A tryptophan sits among the strands of this target, a conserved domain protein from Paraprevotella xylaniphila, on a surface that also includes loops and a helix. All structures and binding effects here are model predictions, and experiments might disagree.

Target: MYFCSKKVMLNTFKNYLLINNITIQNEDETTISFKKDDLYYLFVIYKDDPFYFRIMLPNLLQVTDNKDKIIQLVNDINLKFKVAKVFIVDDKNVWISVEQFAYTMDKIDDLFNRIFILYASILEEIKVKIKDL

Starting 72-residue minibinder: MPLKVAITKPFRQPIDDDIEVGAVKILNSDDPDIILVVLNINKKTGKAEGTKLMKDGTIRSVDVEVVSEDEQ

Computed backbone of the complex, before any changes:
Amino acid sequence: MYFCSKKVMLNTFKNYLLINNITIQNEDETTISFKKDDLYYLFVIYKDDPFYFRIMLPNLLQVTDNKDKIIQLVNDINLKFKVAKVFIVDDKNVWISVEQFAYTMDKIDDLFNRIFILYASILEEIKVKIKDL
Amino acid sequence: MPLKVAITKPFRQPIDDDIEVGAVKILNSDDPDIILVVLNINKKTGKAEGTKLMKDGTIRSVDVEVVSEDEQ
């Protein structure tokens, strides 16, 4: 039987950030905000779901008069990449969320590394595609 | 009724030059179902918009009024 508390998950991720020289901006009992590669991220856990976490990138893009193009971009990214969600919040801005269940801390740093490799790939694709917006 | 928020630690998303983001403290609500609010400030207009992350995982826009923390 797996045991994972919210405090263990937060401390594990906090230690991952420190080992990788990533600056923590703010933290509370369920969230850590941090800056990586000049982008701002959120690590989020939930008290009632101890094996689940999100690594989120808020407010990546604003939706203006280009909504139809943004919807198409979002759909294309979601089709191409595993695991991640890219979505429009209330027709206003675009977020990315990578969400995982982790029932063990074994090799969890490798999981975090893989998530950021995925983010790098998604962000490069978005950078290329927004030139045509 | 907009949420009254105070900026606790400003940060930027550098991909979009026109957007500032920031973590905020909510001053006129203690709704236990809100995990956090992310502030979006448009640098051209000065307009502030909030996005709330809820305990059930939902993410929604919310109207905000940015105030100093001392106004409470």
């Amino acid at each position: 039987m797996y045991f994972c508390s919210k405090k263990v998950m937060l401390n594990t991720f906090k230690n991952y950030l420190l080992i990788n020289n990533i600056t923590i901006q703010n933290e509370d009992e369920t969230t850590i905000s941090f800056k990586k590669d000049d982008l701002y991220y959120l690590f989020v856990i939930y008290k009632d779901d101890p094996f689940y976490f999100r690594i989120m990138l808020p407010n990546l893009l604003q939706v203006t008069d280009n909504k139809d193009k943004i919807i198409q971009l979002v759909n294309d990214i979601n089709l191409k990449f595993k695991v991640a969600k890219v979505f429009i919040v209330d027709d206003k801005n675009v977020w990315i969320s990578v969400e995982q269940f982790a029932y063990t801390m074994d090799k969890i740093d490798d999981l975090f590394n893989r998530i950021f490799i995925l983010y790098a790939s998604i962000l490069e694709e978005i950078k290329v595609k927004i030139k045509d917006l | 009724m907009p949420l009254k928020v105070a900026i606790t630690k400003p940060f930027r998303q550098p991909i979009d030059d026109d957007i500032e983001v920031g973590a905020v403290k909510i001053l006129n609500s203690d709704d236990p179902d809100i995990i956090l609010v992310v502030l979006n400030i448009n640098k051209k207009t000065g307009k502030a918009e909030g996005t709330k992350l809820m305990k059930d995982g939902t993410i929604r826009s919310v109207d905000v009024e940015v105030v100093s923390e001392d106004e409470q």

Each variant is compared with the template, the best design so far. Replaced residues are the binder's, and the partners they contact are the target's.

## Variant 1

Q13K, V21R and L53K replace a hydrogen-bond partner of the target's Y40 and P58 backbone and residues touching N59 and V44, respectively. Predicted affinity is much lower. No reliable pose emerges, perhaps because two hydrophobic contacts become charged.

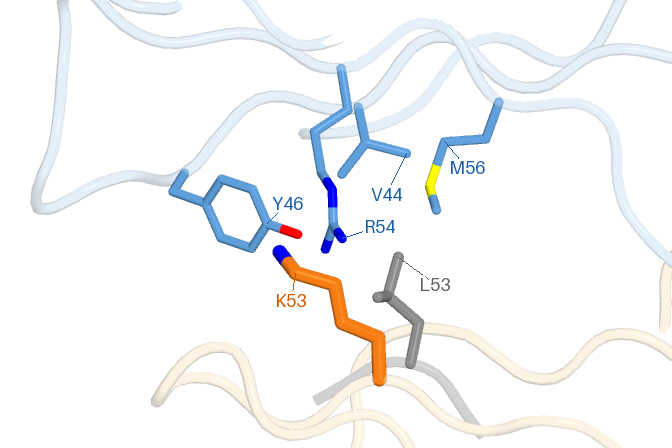
L53K, overlaid on the earlier pose near target V44, Y46, R54 and M56, with the old side chain gray, the new orange and target residues blue. Here and below, any dashes link polar atoms that lie close in one sampled model; the text counts only contacts that most of the models share.

## Variant 2

F11L, I15R and L53Y alter contacts with the target's Y40, L39/L60 and V44, respectively. The result is much lower predicted affinity. The binder's placement is uncertain; arginine may suit the leucines poorly, but no replacement is isolated.

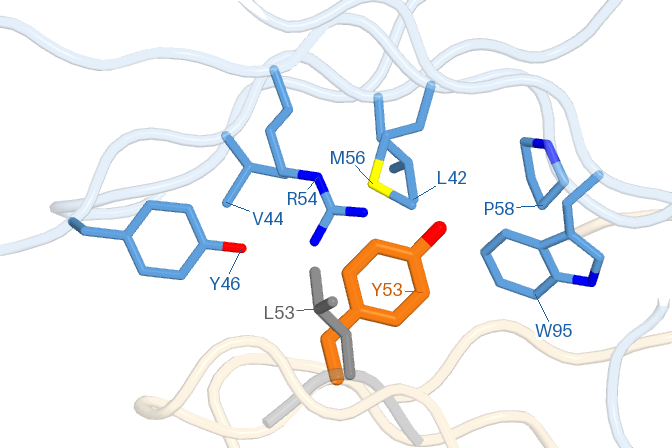
L53Y near target L42, V44, Y46 and W95.

## Variant 3

I35F, N40K and S61A change residues touching the target's Y46, N59 and D90/K92, respectively. Predicted affinity is lower. Binder F35 shifts to T30 and V44, and K40 hydrogen-bonds to Q62 and N93. A61 loses the K92 contact and a backbone hydrogen bond to D90, which may outweigh those gains.

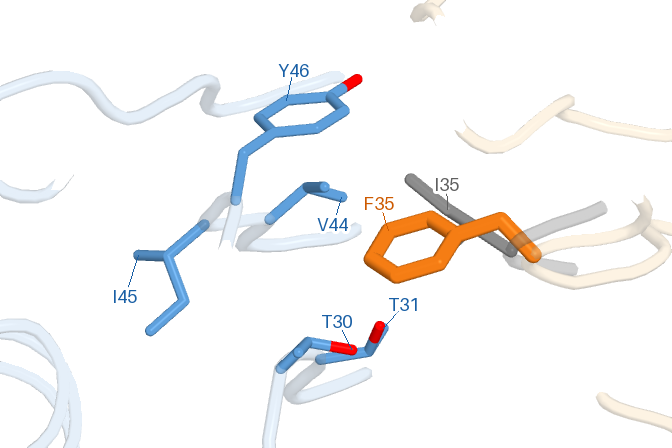
I35F near target T30, V44 and Y46.

## Variant 4

F11V shrinks the side chain against target Y40, while L39Q and K55G replace residues grazing N59 and Y46. This variant has lower predicted affinity. Its pose is unresolved, though losing the aromatic contact could contribute.

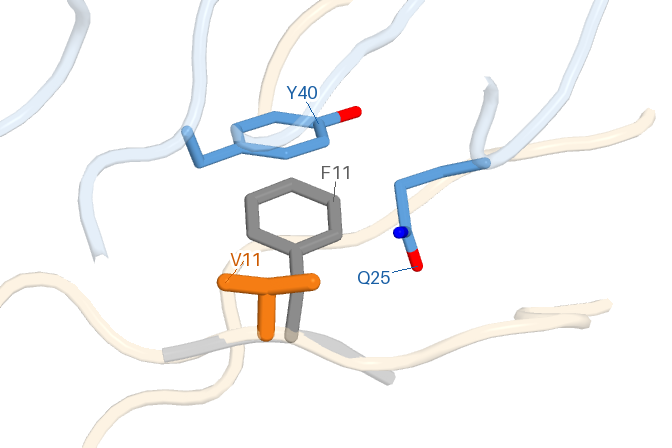
F11V near target Q25 and Y40.

## Variant 5

Q13N shortens the residue bonded to the target's Y40 and P58 backbone, I15F enlarges the one against L39 and L60, and E49Q neutralizes one skimming K92. Predicted affinity is higher, and this becomes the template.

Binder N13 now hydrogen-bonds to the N59 and L60 backbone, and Q49 rests against K92. F15 reaches L60, L61 and the helical L123, I126, K127 and I130. Covering this largely hydrophobic patch plausibly helps, although the three replacements share the credit.

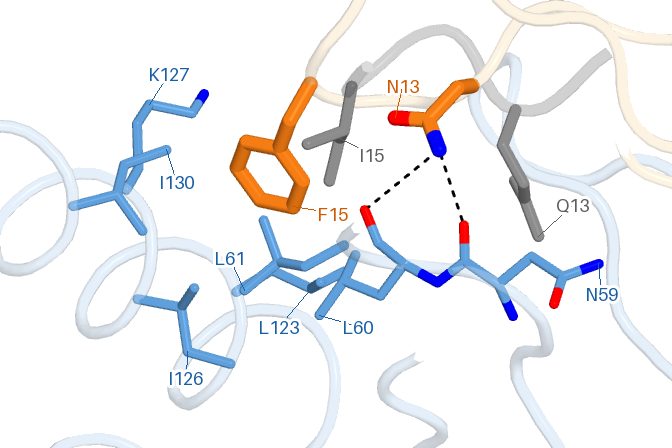
I15F and Q13N near target N59, L60, L61, L123 and I130.

## Variant 6

V38I, N40L and K55L replace residues touching the target's P58/W95, N59/N93 and, faintly, Y46. Predicted affinity is essentially unchanged, so the template stays. Binder I38 adds L42, while L40 keeps its neighbours without the N93 hydrogen bond, changes that may offset each other.

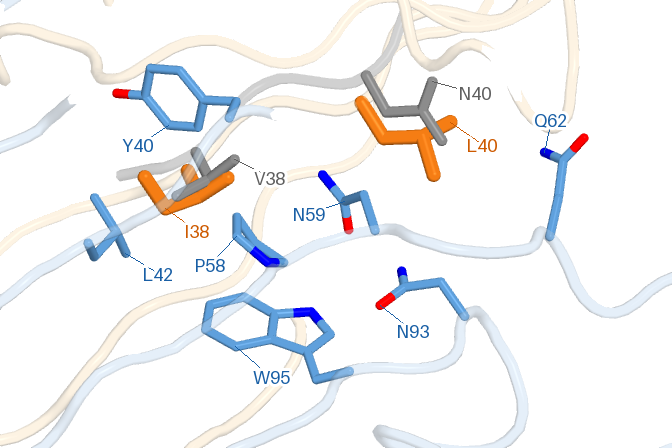
V38I and N40L near target L42, P58, N59, N93 and W95.

## Variant 7

I59L alters the residue against the target's F87, V89 and W95; L39D and R60K change marginal contacts with N59 and V89/D90. The variant's predicted affinity is much lower. With no dependable pose, the new negative charge and the altered branching at binder position 59 are both suspects.

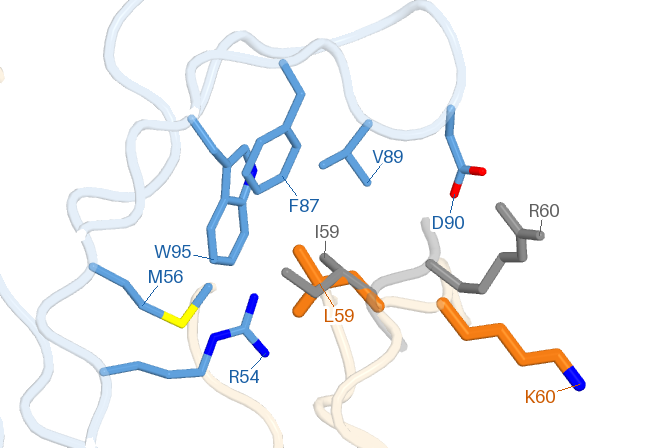
I59L and R60K near target F87, V89, D90 and W95.

## Variant 8

T8D, P10L and K47T replace residues without persistent target contacts. Predicted affinity is higher, and all three are carried forward. The new residues make no lasting contact either, and binder A23 loses a backbone hydrogen bond to Y40, so contacts do not explain the gain.

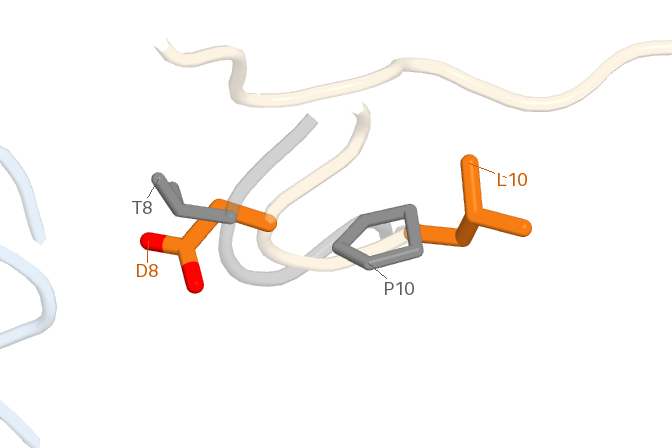
T8D and P10L, with no target residue close enough to draw.

## Variant 9

Q49L replaces a residue touching target K92 and hydrogen-bonded to N93, M54V one grazing Y46, and R60P a salt-bridge partner of D90. Much lower predicted affinity follows. The hydrogen bond and salt bridge vanish, as does binder S61's backbone bond to D90. Proline, lacking an amide hydrogen, may distort this strand.

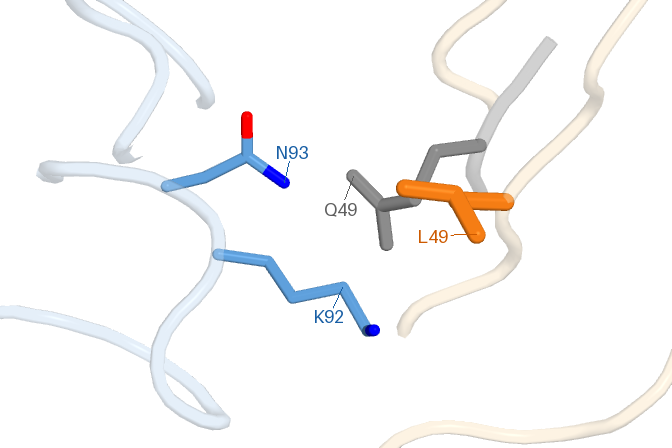
Q49L near target K92 and N93.

## Variant 10

F15I reverts the residue on the target's helical patch, A48V changes a noncontacting position, and R60K replaces the partner of D90. Predicted affinity hardly moves, and the template is retained. Binder I15 keeps the patch except L123, which P14 picks up, while K60 forms no salt bridge. Neither the ring nor the bridge appears essential.

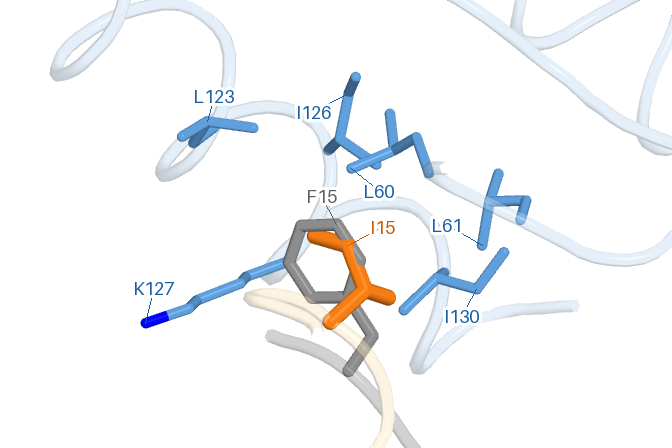
F15I near target L60, L61, L123, I126, K127 and I130.

## Variant 11

N40Y, K55Y and I59Y replace residues contacting the target's N59/Q62, Y46 (lightly) and F87/V89/W95. Predicted affinity is much lower. Binder Y40 adds N93, Y55 hydrogen-bonds to T30, and Y59 reaches R54 and M56. However, G57 loses its backbone bond to R54 and R60 its salt bridge, suggesting that the extra bulk displaces their strand.

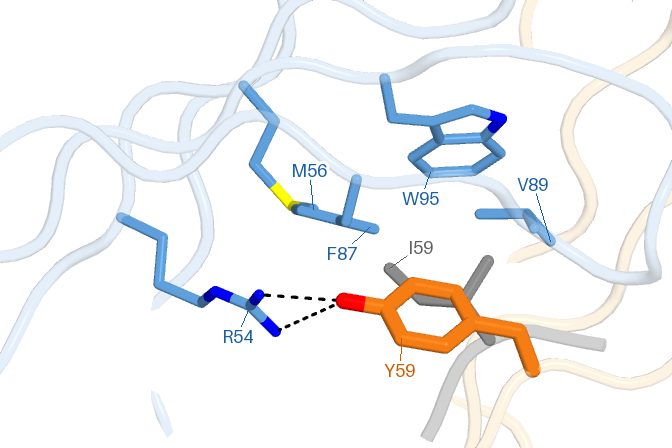
I59Y near target R54, M56, F87, V89 and W95.

## Variant 12

F15M, N40Y and I59N change the residues on the target's helical patch, N59/Q62 and F87/V89/W95. The combination gives much lower predicted affinity. Binder M15 retains only L60, L123 and K127, and polar N59 loses W95, which binder Y40 now contacts. Poorer coverage of both hydrophobic patches is a likely cause.

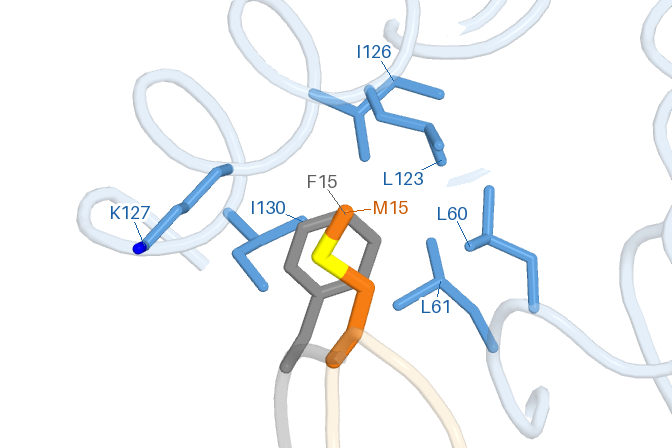
F15M near target L60, L61, L123, I126, K127 and I130.

## Variant 13

K9G removes a side chain brushing target Q25; D17E and T58S change residues with no regular partner. Predicted affinity is higher, making this the template. The replacements add no contacts themselves, but binder D8 now forms backbone and side-chain hydrogen bonds to Q25, and A23 touches it too. Glycine's flexibility may let the strand settle closer.

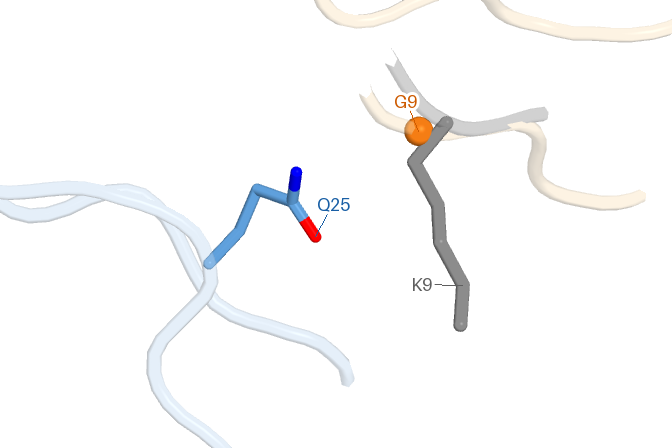
K9G near target Q25.

## Variant 14

N42D and S68D replace residues without sustained contacts, and M54K one skimming target Y46. Predicted affinity stays about level, leaving the template in place. The new charges find no further partners, and binder D8 loses its side-chain bond to Q25 at little apparent cost.

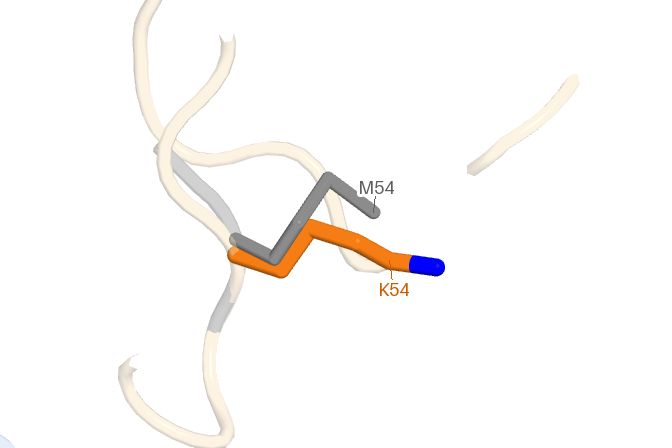
M54K, with no target residue close enough to draw.

## Variant 15

D8T and G9E replace the residues bonded to and grazing target Q25, while F15L alters the helical contact. Here predicted affinity is lower. Both Q25 hydrogen bonds disappear, and binder L15 misses L123 and I126; either loss could matter.

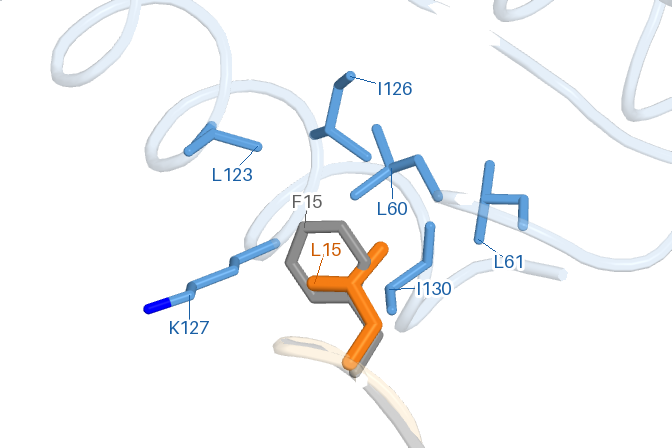
F15L near target L60, L61, L123, I126, K127 and I130.

## Variant 16

R12Q, I19T and Q49F change residues contacting the target's D38/L39, Q62 and K92/N93, respectively. Predicted affinity is lower than the template's. Binder Q12 and T19 scarcely reach the target, and F49 cannot hydrogen-bond to N93. Losing arginine's positive charge beside D38 may also hurt.

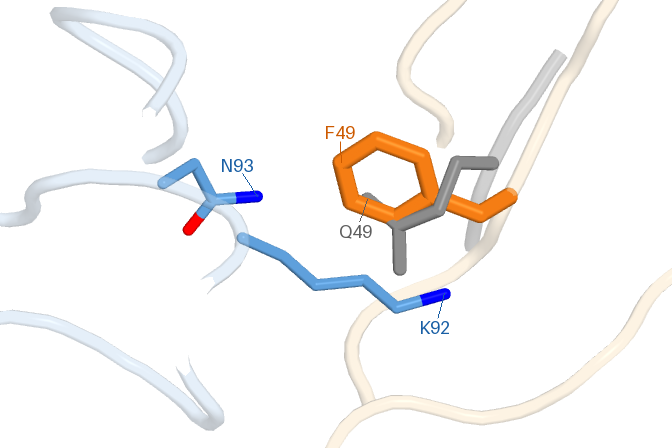
Q49F near target K92 and N93.

## Variant 17

R12Q again replaces the contact with target D38 and L39, joined by F15W at the helical patch and G57N at the backbone bond to R54. These yield lower predicted affinity. Binder W15 keeps all six partners, but Q12 only grazes D38, N57 bonds to Y46 instead of R54, and D8 releases Q25. The cost may therefore lie outside the patch.

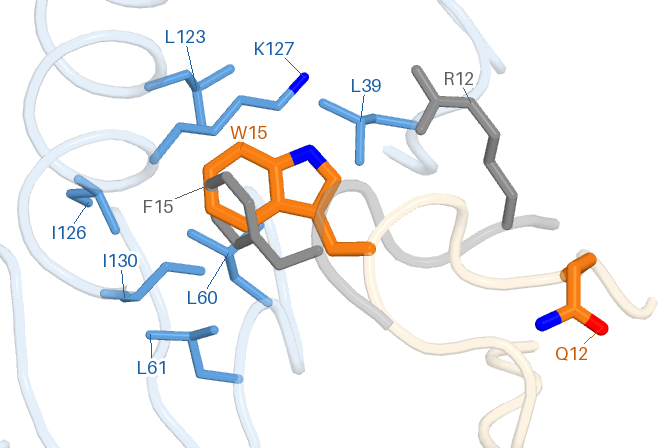
F15W and R12Q near target L39, L60, L61, L123 and I130.

## Variant 18

F11S, F15P and L36R replace residues against the target's Q25/K35/Y40, helical patch and T31/L42. Predicted affinity is much lower. Binder S11 keeps only Y40, P15 covers less of the patch, and D8 releases Q25. R36 hydrogen-bonds to N26 and T31, apparently too little to offset the lost hydrophobic surface.

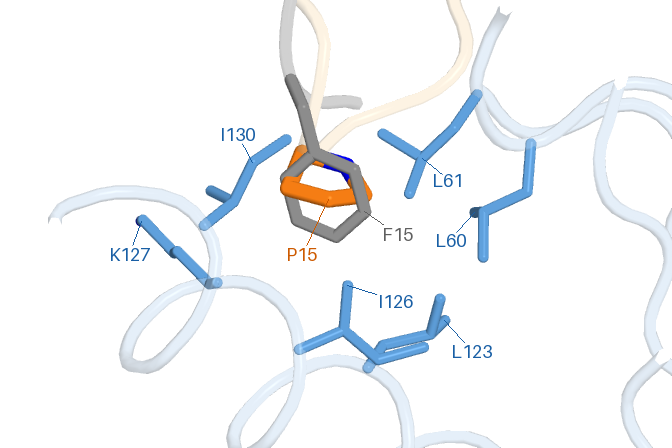
F15P near target L60, L61, L123, I126, K127 and I130.

## What the target favors

The best design is variant 13, with much higher predicted affinity than the start and a confidently modelled interface. It carries T8D, K9G, P10L, Q13N, I15F, D17E, K47T, E49Q and T58S.

Final sequence: MPLKVAIDGLFRNPFDEDIEVGAVKILNSDDPDIILVVLNINKKTGTAQGTKLMKDGSIRSVDVEVVSEDEQ

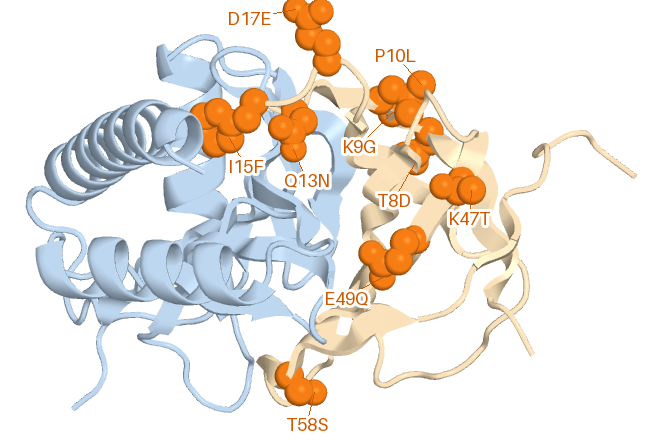
The final complex, with the target pale blue, the binder pale orange and side chains differing from the start as orange spheres.

The predictions favor hydrophobic coverage of two target patches: phenylalanine or isoleucine at binder position 15 against L60, L61 and the helix, and isoleucine at 59 against F87, V89 and W95. Binder F11 against Y40, L36 against L42 and L53 against V44 extend that coverage.

Around these, the predictions favor polar partners: binder D8, beside a flexible G9, for Q25; R12 for D38; N13 for the N59 and L60 backbone; and Q49 for N93. Backbone hydrogen bonds from binder G57 to R54 and S61 to D90 also seem worth preserving.

The predictions disfavor charge at the hydrophobic contacts, a small side chain at binder position 11, tyrosine at 40, proline at 15 or 60, and each tested replacement of I59. Since replacements always come in threes, these preferences remain inferences.